User: The target is a putative 4'-phosphopantetheinyl transferase, gsp, from Microscilla.

Target sequence: MKPYIHIHYAYVPQVKAHFSLEDLLQQLPKNLHEGIMRYVFDKDRYVHALGKYLLQQQLIFFGIPPERLSQLTKTTYGKPVLPGKPFYFNISHSHELVACGATLDGKLGLDVEHQRSITMNDFESYFTKPEWQKIKEDDTLHTFFEIWTKKESVMKADGRGMYLSLDTIDTLQNPVRLTDASKTCWFLQELHLGTAYKACLCTIEPAREVVLKKMI

Starting minibinder sequence: MSREFILKFPNPELSEEDLARVRNALEFARGFTFDNDDDDIETIIEINFTPGEEPELTIRIRPR

This is the structural model for those sequences.
Amino acid sequence: MKPYIHIHYAYVPQVKAHFSLEDLLQQLPKNLHEGIMRYVFDKDRYVHALGKYLLQQQLIFFGIPPERLSQLTKTTYGKPVLPGKPFYFNISHSHELVACGATLDGKLGLDVEHQRSITMNDFESYFTKPEWQKIKEDDTLHTFFEIWTKKESVMKADGRGMYLSLDTIDTLQNPVRLTDASKTCWFLQELHLGTAYKACLCTIEPAREVVLKKMI
Amino acid sequence: MSREFILKFPNPELSEEDLARVRNALEFARGFTFDNDDDDIETIIEINFTPGEEPELTIRIRPR
């Protein structure tokens, strides 16, 4: 049976109207507080606390004791994971959007990006030539952020971080087939998390169902 | 291993548009890691001036 994916997301101004940073921290294991409070700006503190809170809510949704969040750790490549019984997740944020994707059934990656004015040529080297051609053919920035979120979601699902070069990820195919020794196929699905954003989900298998839940 | 953004500017005085390019490059560079968590990565900014050449700014992201 193919698994389903649960995407829990929030917009900071809407949540902040009802939950202070202190309210979020009180819900989270104390061992996570120091890492959150190391951020210099209050906005970053809030965003990272909210990301961890959404992850805790994902544990509850899947029937997993939320206390497991205190065991949050990182792989040797820096990918956040929870040890023990399989539970796969990714947290992503951009501008005012925070999202956490989760499943029981295999690796996933999630990327969200606020679409904004950029000098696209500064980033050309991170795209394949065919991808870059499609980006240049678009008079808007929609194709740039579409492809960027696809590449980032694959990188996050793969889990090697900086050791997987983005220009080697060809997103014009779905599934994406990596050409390195892994040979992994990654399935991509666009998510619609607001008109100002591009978002992509990457999974090891085609998802049976993707459910979106907005936190108020 | 490290990742680099190399930005070349037409003039040594950076315009508002030039500064926006730097800010966007920094935001995308933070996306090369899973959490953009400062504890795990190091961001290095170098500005190189060679007389007669365009100024060059390098943003380098690497593990601590």

Expert: All structures and outcomes discussed here are computed predictions, plausible but untested by experiment.

User: The first trial changes the binder with D35E and D39E. Its loop residue Asp35 grazes the target's His48 and His93, while Asp39 forms a salt bridge with the target's Arg38. What happens?

Expert: This is a predicted loss, with no reliable pose. Both charges are preserved, so the longer side chains may fit this loop poorly. The starting design remains the template, the best so far, on which each trial builds.

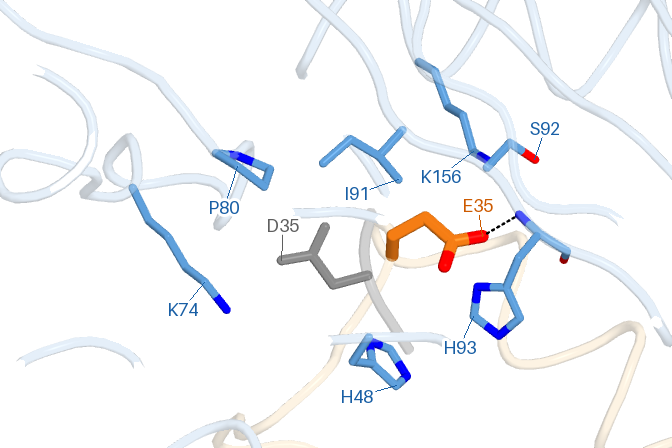
D35E near the target's His48, His93 and Lys156, with the old side chain gray, the new one orange and target residues blue. Throughout, dashed lines are the polar contacts of just the one model drawn; the discussion ignores those that don't recur across predictions.

User: What about F34H, D39T and D40E? Phe34 lies against the target's Gly78, Lys79, Pro80, Lys156, Gly159 and Gly161. Asp39 and Asp40 pair with the target's Arg38 and Lys74.

Expert: The set is predicted to be tolerated, with no clear gain, so the template stays. His34 keeps the same neighbors and hydrogen bonds to the target's Gly159 backbone, suggesting that another flat ring suits this glycine-rich patch. Both salt bridges disappear, so they may be dispensable.

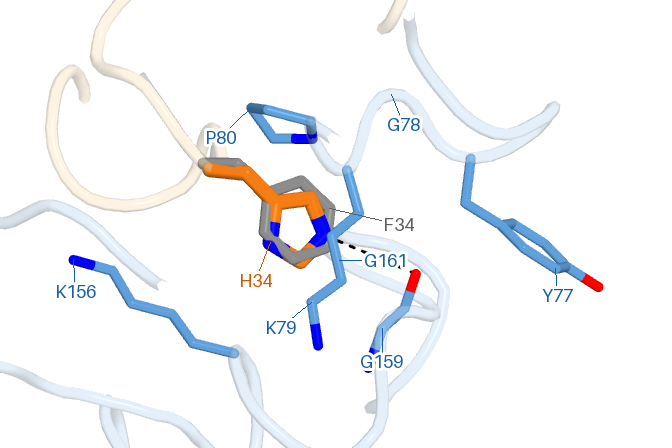
F34H among the target's Gly78, Lys79, Pro80, Lys156 and Gly159.

User: Next come F5L and F28W. Phe5, on the first strand, meets the target's Phe123 and Tyr126. Phe28, on the helix, nestles among the target's Arg116, Ile118, Phe123, Phe144, Phe145 and Trp148.

Expert: A large loss is predicted, and no dependable pose emerges. Tryptophan may crowd the pocket, or leucine may give up useful aromatic contact.

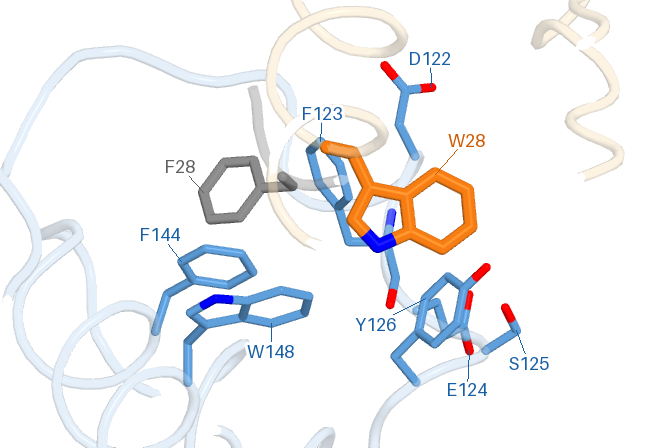
F28W laid onto the earlier pose, near the target's Phe123, Phe144 and Trp148.

User: And N24R, D37M and D40G? Asn24 hydrogen bonds to the target's Arg116 and Ser117 backbone and touches its Ile118. Asp37 brushes the target's Tyr39 and Lys74, and Asp40 pairs with that lysine.

Expert: The variant is expected to be a much weaker binder, with no convincing placement. Arg24 could be repelled by the target's Arg116, while the loop loses acidic groups beside a basic patch.

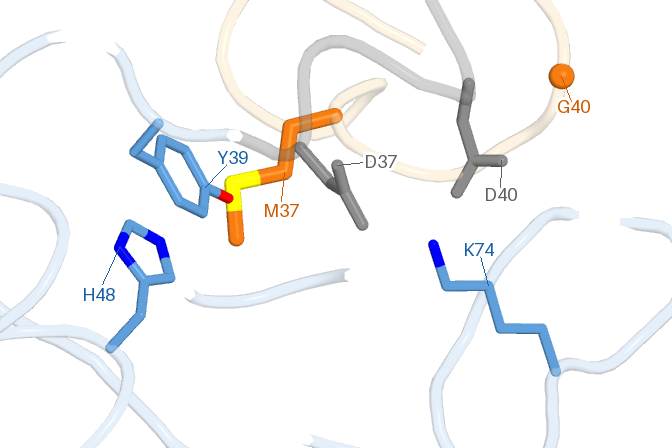
D37M and D40G laid onto the earlier pose, beside the target's Tyr39, His48 and Lys74.

User: Suppose N24R comes with E4R and F28L. Glu4 makes a backbone hydrogen bond to the target's Tyr126, Asn24 bonds to its Arg116, and Phe28 fills its aromatic pocket.

Expert: That is predicted to be severely damaging, and the pose is uncertain. Leucine may underfill the pocket. Arg24 is again a suspect, though it is never tested alone.

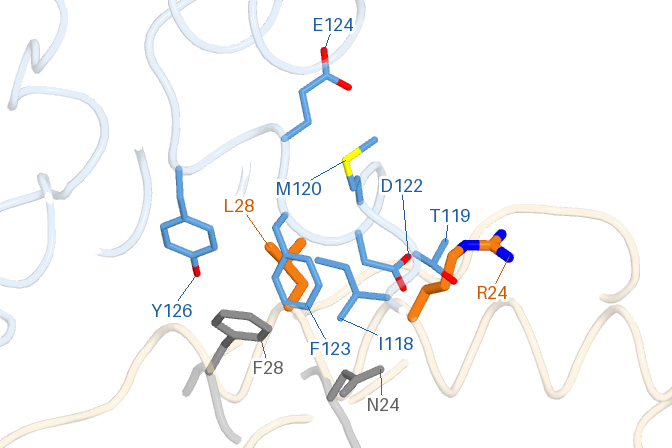
F28L and N24R laid onto the earlier pose, near the target's Ile118, Asp122 and Phe123.

User: How do F5L and A25E fare? Phe5 rests against the target's Phe123 and Tyr126, and Ala25 just reaches that same Phe123.

Expert: The design is predicted to bind more weakly and has no trustworthy pose. Losing the ring or putting a charge against a hydrophobic surface could each explain it.

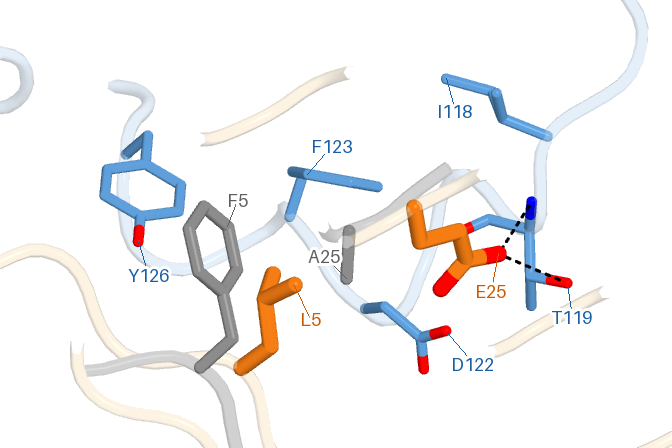
F5L and A25E near the target's Asp122, Phe123 and Tyr126.

User: Now R3K and L7M. Arg3 hydrogen bonds to the target's Ser165 and to the backbone of its Met162 and Leu164. Leu7 touches the target's Asp122.

Expert: These conservative changes bring a predicted loss, leaving the placement unresolved. Lysine may not reproduce arginine's spread of hydrogen bonds, but the more flexible methionine could also be responsible.

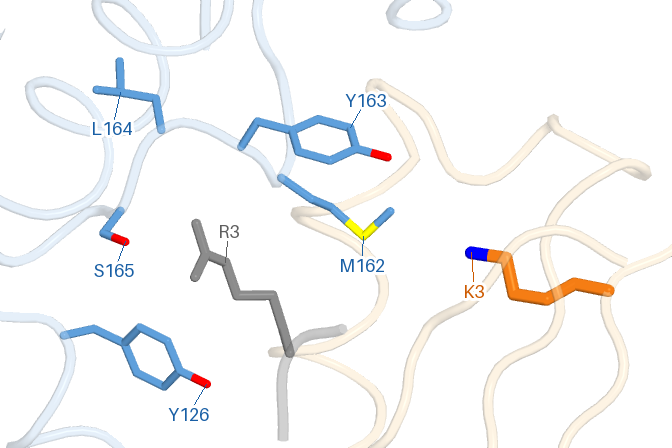
R3K laid onto the earlier pose, beside the target's Met162, Leu164 and Ser165.

User: What of R3Q, F32L and I47Y? Arg3 bonds to the target's loop around Met162, and Phe32 contacts the target's Tyr126, Trp148 and Leu166. Ile47, on the second strand, has no lasting target contact.

Expert: Together they are predicted to be advantageous, and this becomes the template. Gln3 still touches the target's Met162 and bonds to its backbone, Leu32 retains the target's Leu166, and Tyr47 stays off the interface. Smaller side chains may let the binder settle better, but the contacts don't show why it gains. Its Asp35 even moves near the like-charged Asp111 of the target.

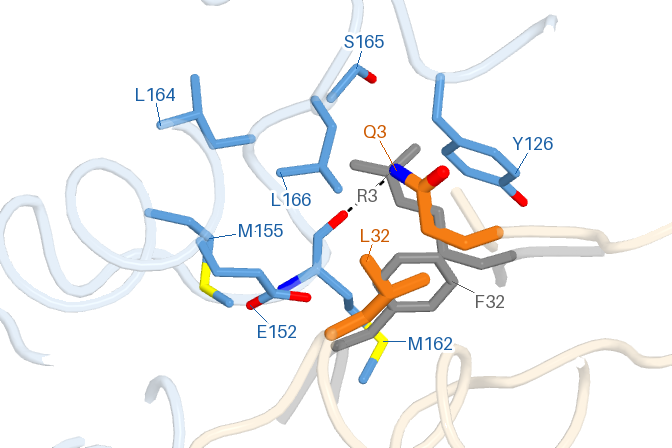
F32L and R3Q near the target's Tyr126, Met162 and Leu166.

User: On that template, consider F28Q, T33A and F34L. Phe28 occupies the aromatic pocket, Thr33 skims the target's Met162, and Phe34 covers the glycine-rich patch and the target's Met155.

Expert: The predicted loss is large, with no credible pose. Both rings go at once, and polar glutamine is probably a poor match for the hydrophobic pocket.

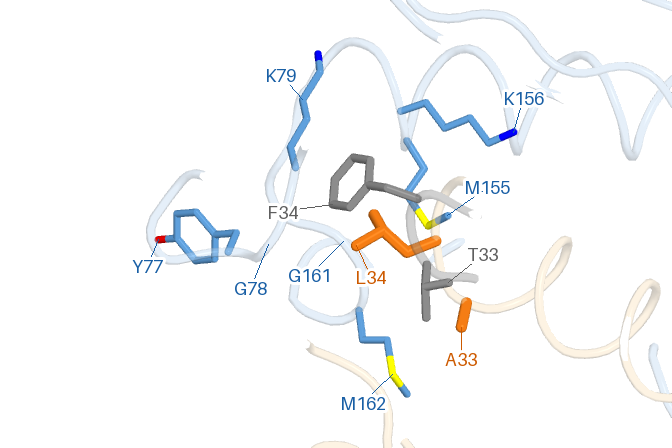
F34L and T33A near the target's Gly78, Lys156 and Met162.

User: And E4D, F5I and L7Y? Glu4's backbone bonds to the target's Tyr126, Phe5 meets its Phe123 and Tyr126, and Leu7 touches its Asp122.

Expert: This version is predicted to bind far more weakly. Asp4 loses the bond, Ile5 trades the target's Phe123 for Met162, and Tyr7 makes only glancing contact. The binder's Ala25 and Phe28 also lose contacts, suggesting that the altered strand unsettles the helix.

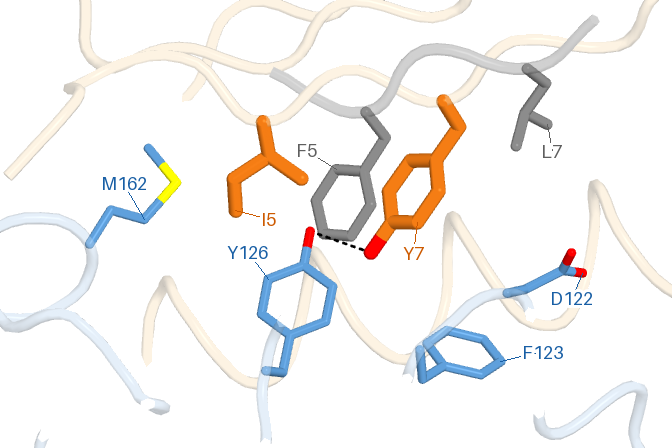
F5I and L7Y, with the old binder laid onto the new pose, near the target's Asp122, Phe123, Tyr126 and Met162.

User: Next are R21F and L32Q. Arg21, on the helix, touches the target's Thr119 and forms a salt bridge with its Asp122. Leu32 leans on the target's Leu166.

Expert: They are predicted to be very damaging, and no firm pose results. Phenylalanine cannot replace the salt bridge, and glutamine makes a hydrophobic contact polar; either could matter.

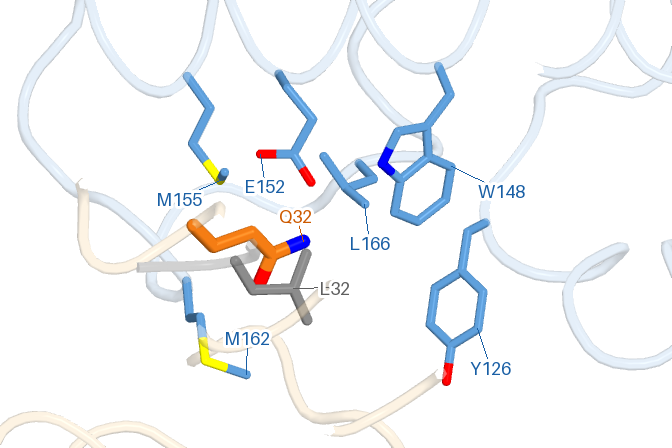
L32Q near the target's Trp148, Glu152 and Leu166.

User: What if L32Q accompanies F5W and R62E? Leu32 contacts the target's Leu166, Phe5 its Phe123 and Tyr126, and Arg62 only grazes its Met162.

Expert: A weaker binder is expected. Gln32 keeps its contact and hydrogen bonds to the target's Glu152, Trp5 additionally reaches the target's Trp148, and Glu62 remains marginal. The added contacts may not repay burying a polar group, and the binder's Asp35 loses a salt bridge with the target's Lys156.

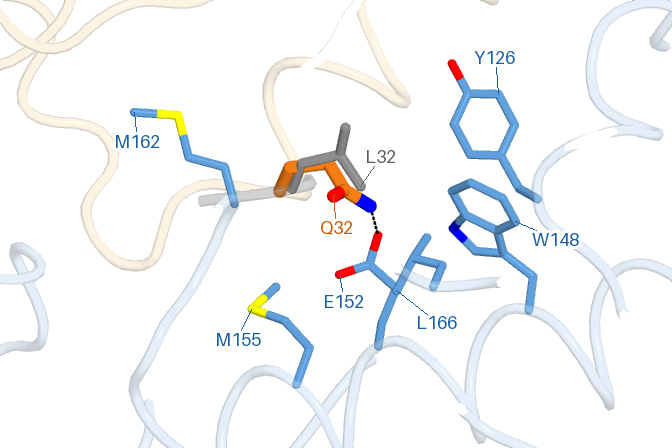
L32Q among the target's Glu152, Met155 and Leu166.

User: How about F28Y and I41L? Phe28 sits in the aromatic pocket, and Ile41, on the second strand, touches the target's Met162.

Expert: The pair gives a predicted loss. Leu41 keeps its contact, while Tyr28 stays in the pocket but no longer meets the target's Phe145. The pocket may accommodate a hydroxyl poorly, though neither change is isolated.

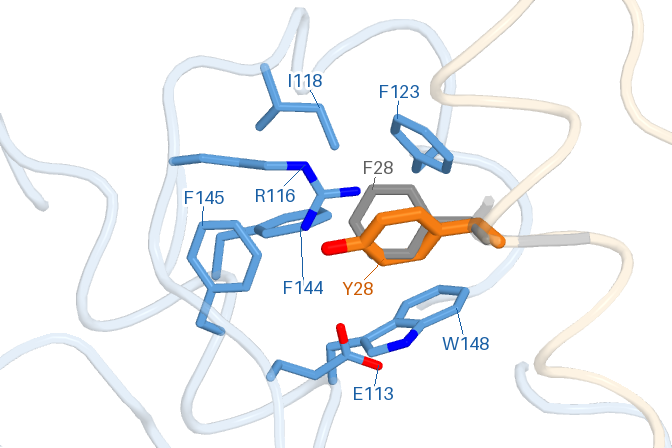
F28Y among the target's Phe123, Phe144, Phe145 and Trp148.

User: Then Q3A and D38Y? Gln3 touches the target's Met162 and bonds to its backbone, and Asp38 brushes the target's Tyr39.

Expert: Binding is predicted to weaken. Ala3 keeps the touch but loses the hydrogen bond, and Tyr38 makes little contact. The binder's Glu27 also loses its salt bridge with the target's Arg116. These missing polar links may account for the drop.

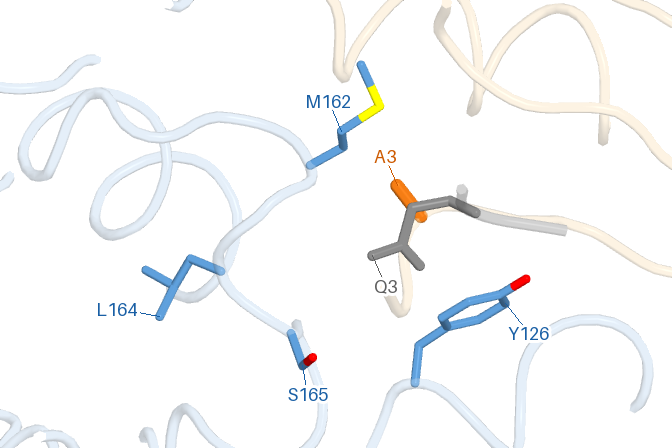
Q3A beside the target's Tyr126, Met162 and Leu164.

User: What do R23E and F49Y do? Neither Arg23 on the helix nor Phe49 in a loop makes persistent contact with the target.

Expert: They yield a predicted gain and are carried into the template. Neither new residue contacts the target. Elsewhere, the binder's Phe5 shifts from the target's Phe123 to Met162, Asn36 and Asp37 gain contacts with the target's Tyr39 and Gly35 respectively, and Asp35 leaves the target's Asp111. The effect is presumably indirect, through overall charge or the binder's shape.

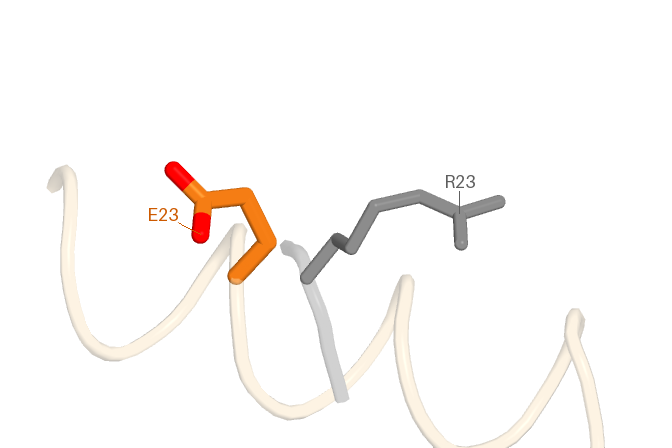
R23E, with no target residue close enough to be drawn.

User: And F5Y, L26R and T33L? Phe5 now contacts the target's Tyr126, Trp148, Met162 and Leu166. Thr33 also touches that Met162, while Leu26 has no stable target contact.

Expert: The combination is predicted to be damaging. Tyr5 swaps the target's Met162 for Phe123, Leu33 only skims the target's Gly78, and Arg26 makes no lasting contact. The binder's Leu32 loses the target's Glu152, Met155 and Leu166, so the bulkier residues may push it out of place.

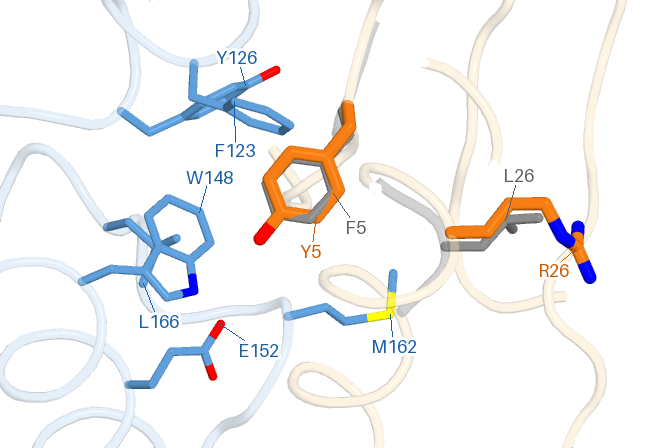
F5Y and L26R, with the target's Phe123, Tyr126, Trp148 and Met162.

User: Which design comes out best overall?

Expert: The one carrying R3Q, R23E, F32L, I47Y and F49Y. It has a confidently modelled interface and is predicted to bind much more tightly than the start.

Final sequence: MSQEFILKFPNPELSEEDLARVENALEFARGLTFDNDDDDIETIIEYNYTPGEEPELTIRIRPR

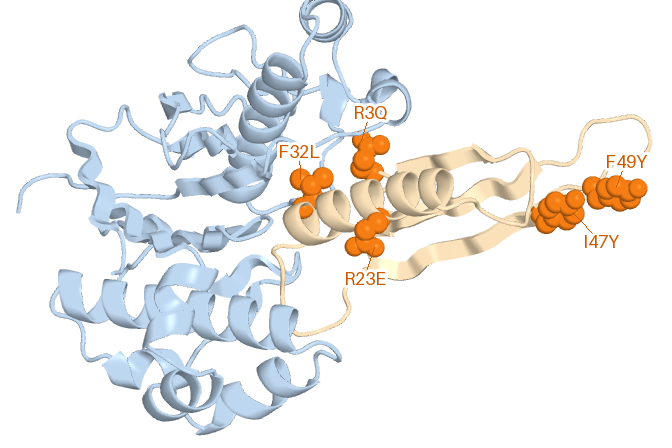
The final complex, with the target pale blue, the binder pale orange and side chains that differ from the start as orange spheres.

User: What does this target want from a binder?

Expert: The predictions favor a hydrophobic center: the binder's Phe28 among the target's Phe123, Phe144, Phe145 and Trp148, Phe5 against the target's Tyr126 and Trp148, and Leu32 beside its Met155, Met162 and Leu166. Binder position 34 appears to suit a flat ring, phenylalanine or histidine, over the glycine-rich patch.

Around that center, they favor the binder's Gln3 bonding to the target's Met162 backbone, Arg21 pairing with the target's Asp122, and Asn24 and Glu27 engaging its Arg116. An acidic binder loop complements the target's Arg38, Lys52 and Lys74, although the salt bridges from positions 39 and 40 seem replaceable.

They disfavor the tested replacements of the binder's Phe5 and Phe28, glutamine at 32, arginine at 24 and loss of Arg21. Every trial combines changes, so these preferences are inferences from groups of changes.